Engineer: The target is a bacterial glutathione peroxidase: MMSGVYDVSINNMEGRPIELSEYKGKVLLIVNVASRCGYTPQYKGLQALHEKYESKGLCILAFPCNDFADQEPGSEQEIREFCDSKYGVKFYVFAKIKIRGSSPHPLYGYLEALQFPVMRAEGVKAKLFQGFANMMFWLKVGRSPGVGEVQWNFHKFIISQEGEVKGHFASDCDPFNSKIITCIEQELGK

The starting design is a 64-residue minibinder: DEEKERLIKRILKAVKRFIKYLRRNGVELDREFIKDIVEIAAIFITDGGLNKEDIEALAEAASA

Predicted starting complex, target first:
């Protein structure tokens, strides 16, 4: 049983374990990423968030994941080269992890078990996106997604300076969406 | 090329499946909705490479 986010160990791109407790006191933005997704351009917005808030205590932790339509097939070396060359990424990118299936990484097992409500973009197009995402999830998994489950690439979790989950945002919620910015600034302002 | 053609077929198949689901649930679909659905499906199936003509052709094929 996982008792908190800081009890989690994650692997850097070289395969070395890192304890999330090393990030105590930072506001964390945890995001599952992919290099071959229609939302891969969100790396640009994530980098801009890093530039704007890193000195104020935001730490972005990106986790490559191949579980959503096989859109992150490359090795850790290839992923690092892509992030550096295409988007100039300066935030932390970790070793590839699993989220779906029988053996999800403990970090995402913990985050999903909280059943934190997912915040979504607004409007008719966002509703169509959600319906389509539900269909794609059903086709692969054979059931509807549960509350708080990661449905696709580029889901974001915001973690307080004390390790408490404060937000979960769906794929179509752009990094500079007002809901994300409000959450970040509220947690940094404590 | 052959890879783009395969992606277009996958997108069309997924779009038609979603349209069928929406119609069974009483949702009325105009051409703009079908174009939005095509754009959304492309997010799930490809990392880009569809131009405006591709989107229009897919929307037309999905409307048939």
């Amino acid at each position: 049983m996982m008792s908190g986010v800081y009890d989690v160990s994650i692997n850097n791109m070289e395969g070395r374990p890192i304890e999330l407790s090393e990030y105590k006191g930072k506001v964390l933005l945890i995001v599952n990423v992919a290099s071959r997704c229609g939302y891969t351009p969100q790396y640009k917005g994530l980098q801009a968030l890093h530039e704007k808030y890193e000195s104020k205590g935001l730490c972005i932790l990106a986790f490559p994941c191949n579980d959503f339509a096989d859109q992150e097939p490359g090795s850790e070396q290839e992923i690092r080269e892509f992030c550096d060359s295409k988007y100039g990424v300066k935030f932390y990118v970790f070793a590839k992890i699993k989220i779906r299936g029988s053996s999800p990484h403990p970090l995402y097992g913990y985050l999903e078990a909280l059943q934190f409500p997912v915040m979504r973009a607004e409007g008719v197009k966002a509703k169509l996106f959600q319906g389509f995402a539900n269909m794609m999830f059903w086709l692969k998994v054979g059931r509807s997604p549960g509350v708080g489950e990661v449905q696709w690439n580029f889901h974001k979790f915001i973690i307080s300076q004390e390790g408490e989950v404060k937000g979960h945002f769906a794929s179509d919620c752009d990094p500079f969406n007002s809901k994300i910015i409000t959450c970040i600034e509220q947690e940094l302002g404590k | 090329d052959e890879e783009k053609e395969r992606l277009i077929k996958r997108i069309l198949k997924a779009v038609k499946r979603f349209i069928k689901y929406l119609r069974r649930n009483g949702v009325e679909l105009d051409r703009e909705f079908i174009k939005d659905i095509v754009e959304i499906a492309a997010i799930f199936i490809t990392d880009g490479g569809l131009n405006k003509e591709d989107i229009e052709a897919l929307a037309e094929a999905a409307s048939a």

How does it sit?

Analyst: Every structure and outcome here comes from computation, not experiment. The binder's second helix lies against a largely hydrophobic helical stretch of the target, including L128, F129 and F132, and its acidic side chains pair with target K125. The following binder loop meets target R36, C37 and G38, while the first helix reaches target M135 and L139. Each step is compared with the template, the best design so far.

Engineer: Is D to Y at position 47 a predicted gain, a loss or neutral?

Analyst: A large loss. Binder loop residue D47 rests against target R36 and C37. Tyrosine keeps only R36, and binder I37 loses target L128. A small acid may suit the arginine's neighborhood better than a bulky ring.

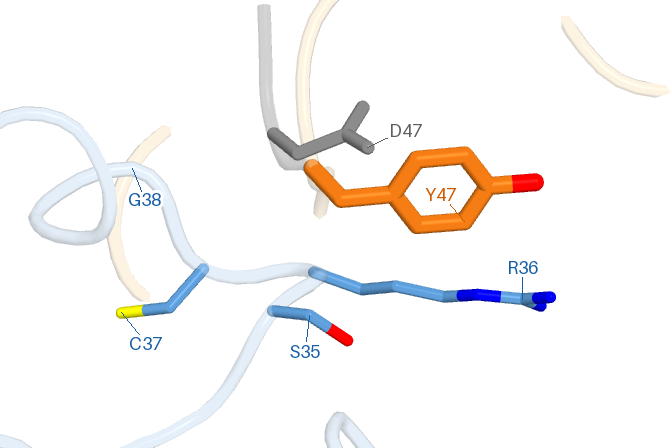
D to Y at position 47 near target R36, C37 and G38, with the old side chain gray, the new one orange and target residues blue. Throughout, dashed lines are the polar contacts of just the one model drawn; the text counts only contacts that most of the models share.

Engineer: Should F to M at position 44 keep, gain or lose binding?

Analyst: It is likely to gain, and becomes the template. At this second-helix position, both residues pack against target F129, F132, A133 and W152 and hydrogen-bond through the backbone to Q71. Methionine gives up M136 but adds a backbone bond to W152. Binder I40 leaves target F132, while binder A14 and I45 reach it, and I45's backbone bonds to Q71. A flexible chain may let the helix settle better among the aromatic rings.

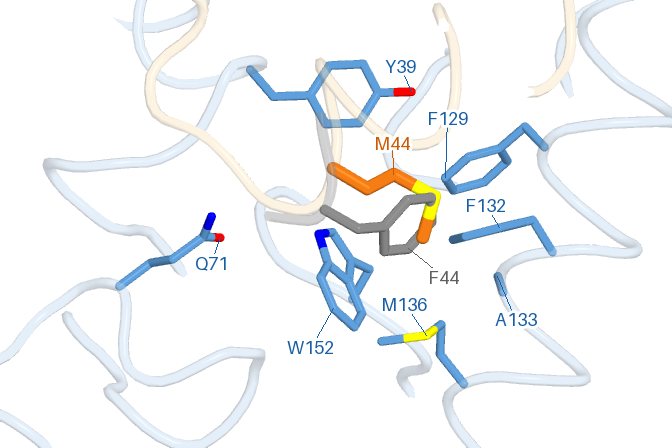
F to M at position 44 among target F129, F132, A133 and W152.

Engineer: How does R to D at position 17 rank against the template?

Analyst: The template is predicted to bind more strongly. R17, in the binder's first helix, reaches target M135 and L139. Aspartate only grazes M135, and binder I45 loses target F132. Its short side chain and poor helix-forming tendency could both contribute.

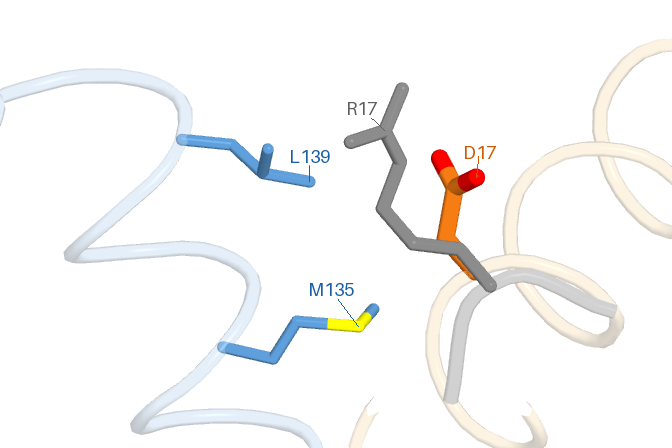
R to D at position 17 beside target M135 and L139.

Engineer: Does T to G at position 46 improve the binder?

Analyst: It appears so in the prediction, and this becomes the template. The binder loop keeps its backbone-to-backbone hydrogen bond with target G38 and adds a backbone bond to Q71. Glycine's freedom probably lets the loop turn toward both partners.

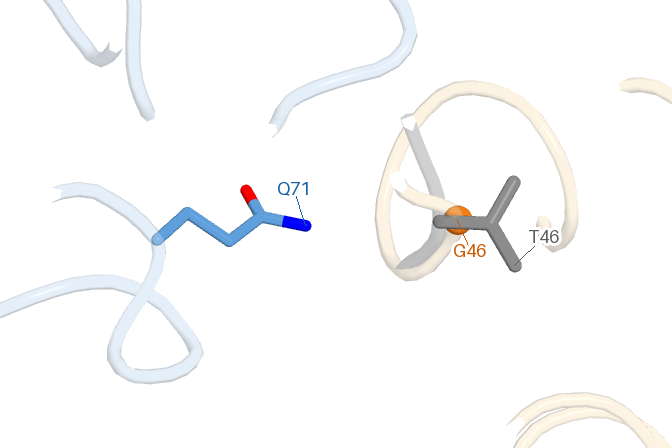
T to G at position 46 near target Q71.

Engineer: How would you label I to L at position 45?

Analyst: Neutral for predicted binding, so isoleucine stays. At the end of the binder's second helix, leucine keeps the bond to target Q71 and the packing on F132, trading M136 for W152. One hydrophobic contact seems to replace another.

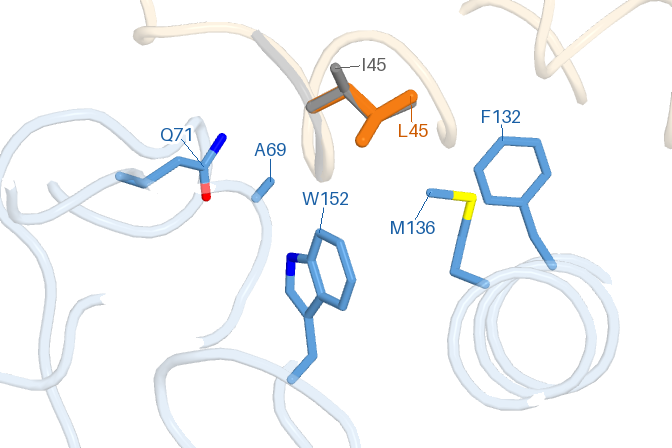
I to L at position 45 among target Q71, F132, M136 and W152.

Engineer: What is expected from I to K at position 37?

Analyst: A large loss of binding. I37, in the binder's second helix, packs against target L128. The variant cannot be placed reliably, so its contacts are unknown. A charge plausibly suits this hydrophobic spot poorly.

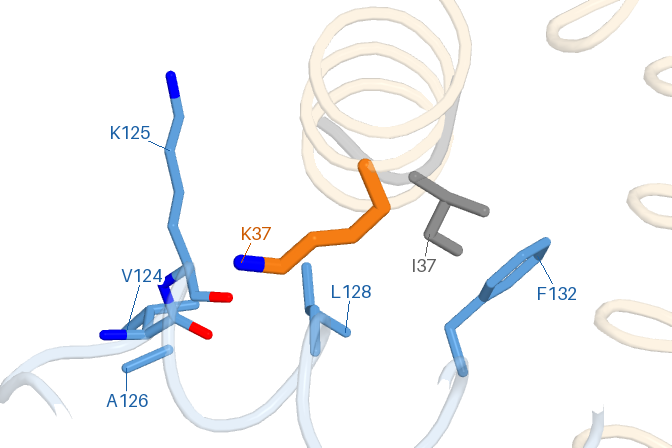
I to K at position 37, laid onto the template's pose, near target K125, L128 and F132.

Engineer: Which binds more strongly, the template or M to L at position 44?

Analyst: The template, by a wide predicted margin. Leucine keeps methionine's partners, but binder I37 loses target L128, binder I40 loses target K125, and binder G46 loses its bond to target G38. The branched side chain may shift the whole helix.

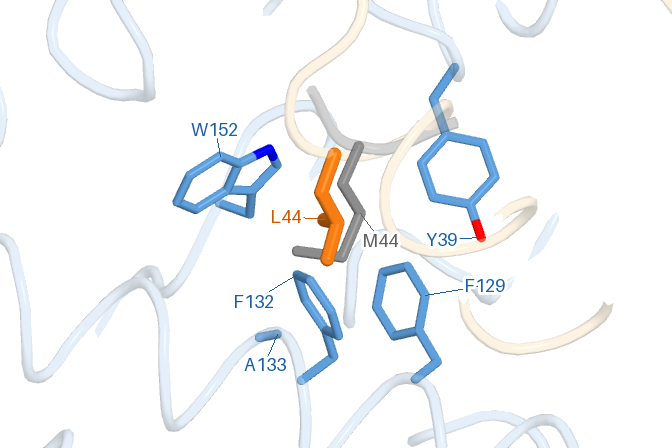
M to L at position 44 among target F129, F132, A133 and W152.

Engineer: Is I to V at position 45 an improvement?

Analyst: It appears not; predicted binding worsens. Valine keeps target Q71 and F132 but loses M136. Unlike leucine, it gains nothing in exchange, probably because it is too short.

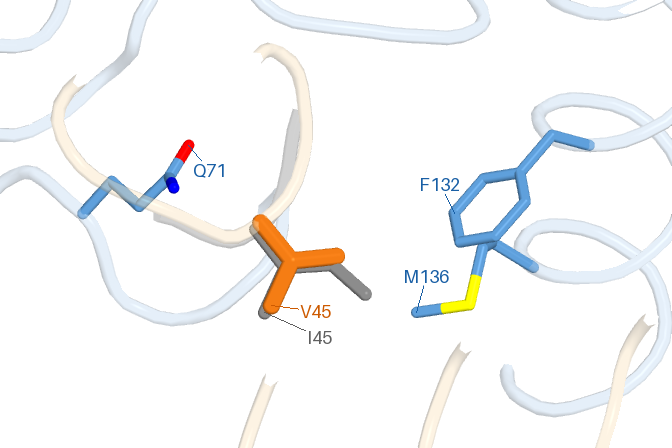
V replacing I at position 45 near target Q71, F132 and M136.

Engineer: Gain, loss or neutral for R to H at position 17?

Analyst: Neutral, as modelled. In this template, arginine only brushes target M135 and L139. Histidine sits against M135, while binder D36 loses its packing on target K125. Those changes may offset each other.

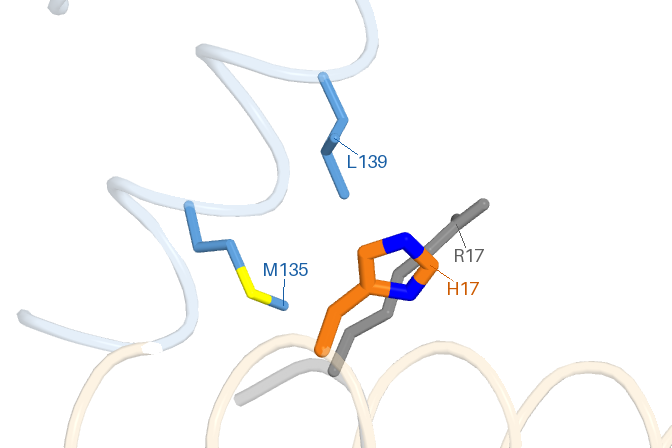
R to H at position 17 beside target M135 and L139.

Engineer: Would R to E at position 17 keep, gain or lose binding?

Analyst: It is likely to keep it. Glutamate packs against target M135, though binder D36 and I40 lose packing on target K125 and L128, respectively. Negative charge alone therefore seems not to explain aspartate's result; glutamate is longer and more comfortable in a helix.

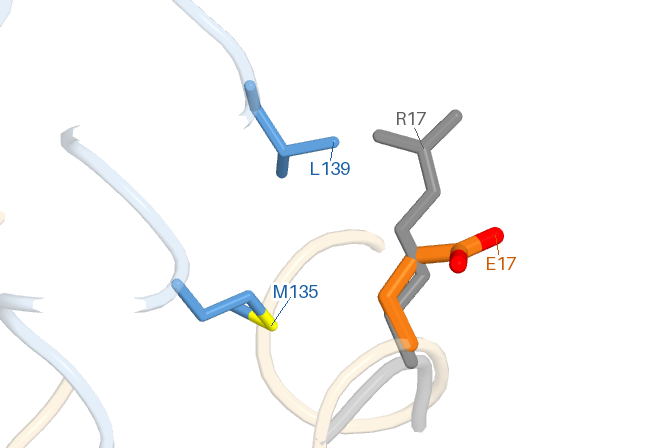
R to E at position 17 beside target M135 and L139.

Engineer: Where does M to I at position 44 rank?

Analyst: Far below the template in predicted binding. Isoleucine retains methionine's partners, and only binder I40's packing on target K125 disappears. That hardly explains so large a drop, though branching may again fit poorly.

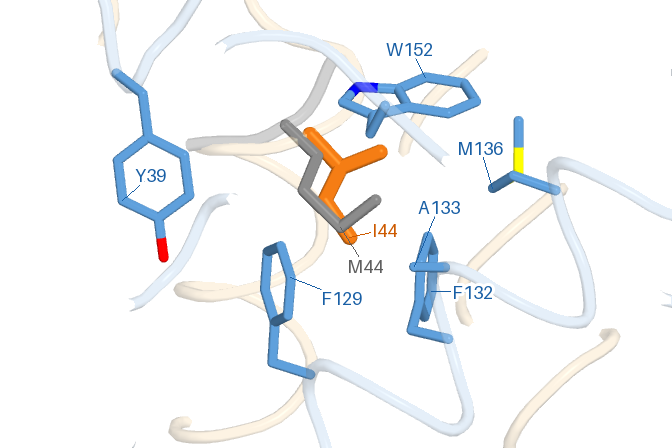
M to I at position 44 among target F129, F132, A133 and W152.

Engineer: Does going back, M to F at position 44, help?

Analyst: It appears not; predicted binding falls sharply. The backbone bond to target W152 goes, binder I45 loses target Q71 and F132, and binder I37 loses target L128. This largely undoes methionine's gains, suggesting that the rigid ring keeps its neighbors from seating well.

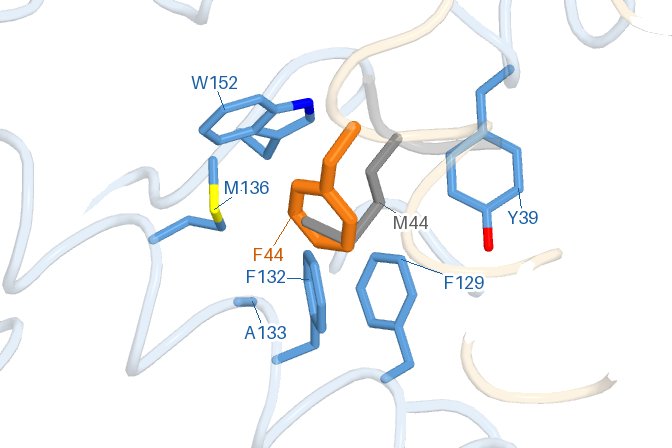
M to F at position 44 among target F129, F132, A133 and W152.

Engineer: What label fits R to K at position 17?

Analyst: Neutral in the prediction, so arginine stays. Lysine is also long and positive, and skims target M135 and L139 just as lightly.

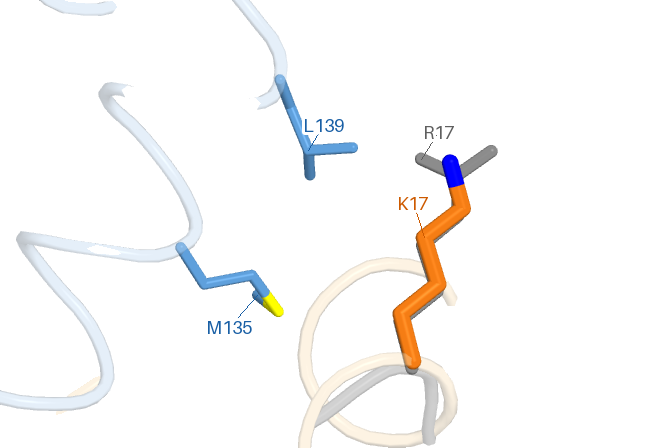
R to K at position 17 beside target M135 and L139.

Engineer: What should I to M at position 40 do to binding?

Analyst: It is likely to weaken it. This second-helix residue keeps target L128 and F129 but trades K125 for F132. Binder D36 and E39 both lose their salt bridges to target K125, which probably outweighs the new hydrophobic contact.

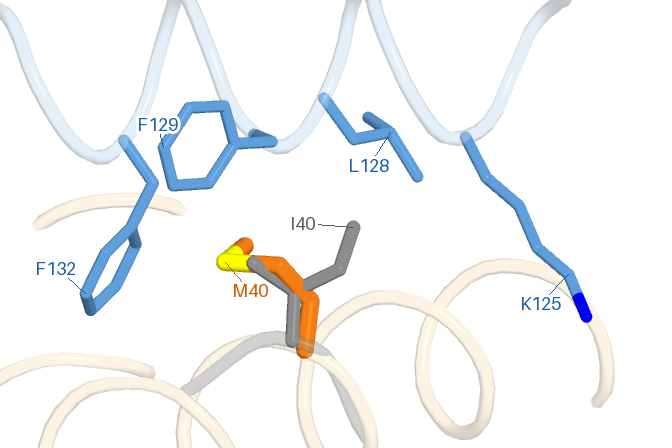
I to M at position 40 among target K125, L128, F129 and F132.

Engineer: How does I to N at position 37 compare with the template?

Analyst: The template is predicted to bind far more strongly. Asparagine still touches target L128, so the contacts alone don't explain it. Together with lysine's result, this suggests the position needs a nonpolar side chain.

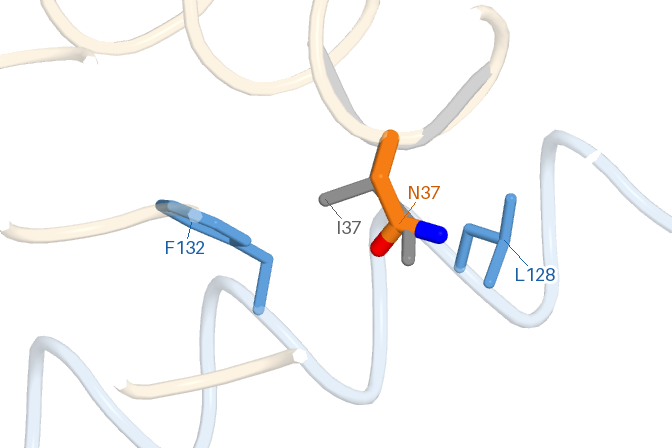
I to N at position 37 near target L128 and F132.

Engineer: Is the binder improved by R to K at position 10?

Analyst: It appears not; predicted binding is about the same. Either residue, in the binder's first helix, makes only glancing contact with target A69.

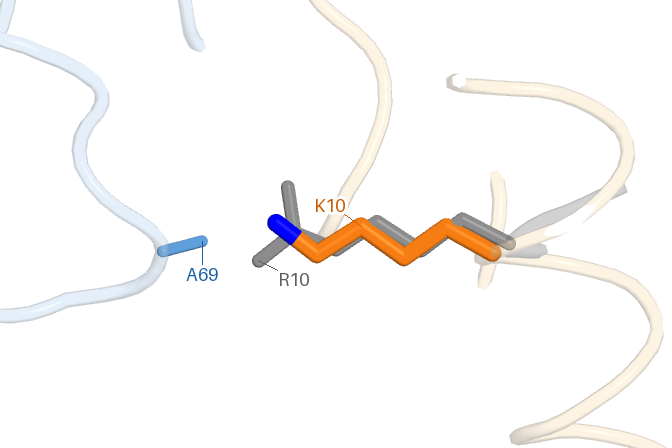
R to K at position 10 near target A69.

Engineer: Which design is best overall?

Analyst: The one carrying two mutations, F to M at position 44 and T to G at position 46: DEEKERLIKRILKAVKRFIKYLRRNGVELDREFIKDIVEIAAIMIGDGGLNKEDIEALAEAASA

Its modelled interface is confident, and its predicted binding is far better than the starting design's.

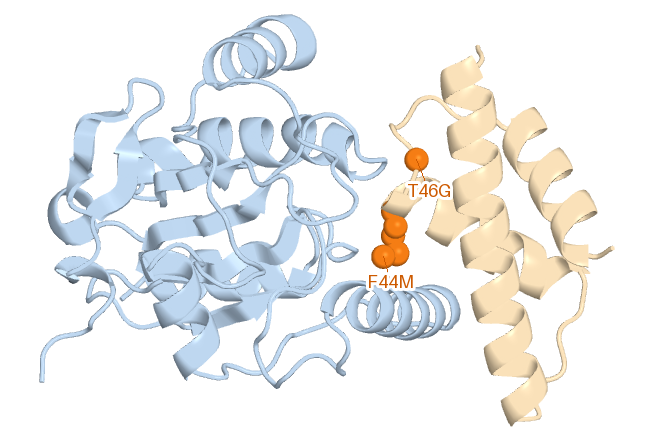
The final complex, with the target pale blue, the binder pale orange and side chains that differ from the start as orange spheres.

Engineer: What does this target want from a binder?

Analyst: The predictions favor a hydrophobic helix face along target L128, F129 and F132, supported by binder F18 and A41. They prefer flexible methionine at binder position 44, isoleucine at 37 and 40, and isoleucine or leucine at 45. Acidic binder residues 36 and 39 pair with target K125, while glycine at 46 offers its backbone to target G38 and Q71, and aspartate at 47 rests on target R36. Binder position 10 accepts lysine, and 17 tolerates several residues, though aspartate fares worse. The predictions also disfavor branched or aromatic side chains at 44, polar ones at 37, methionine at 40, valine at 45 and tyrosine at 47.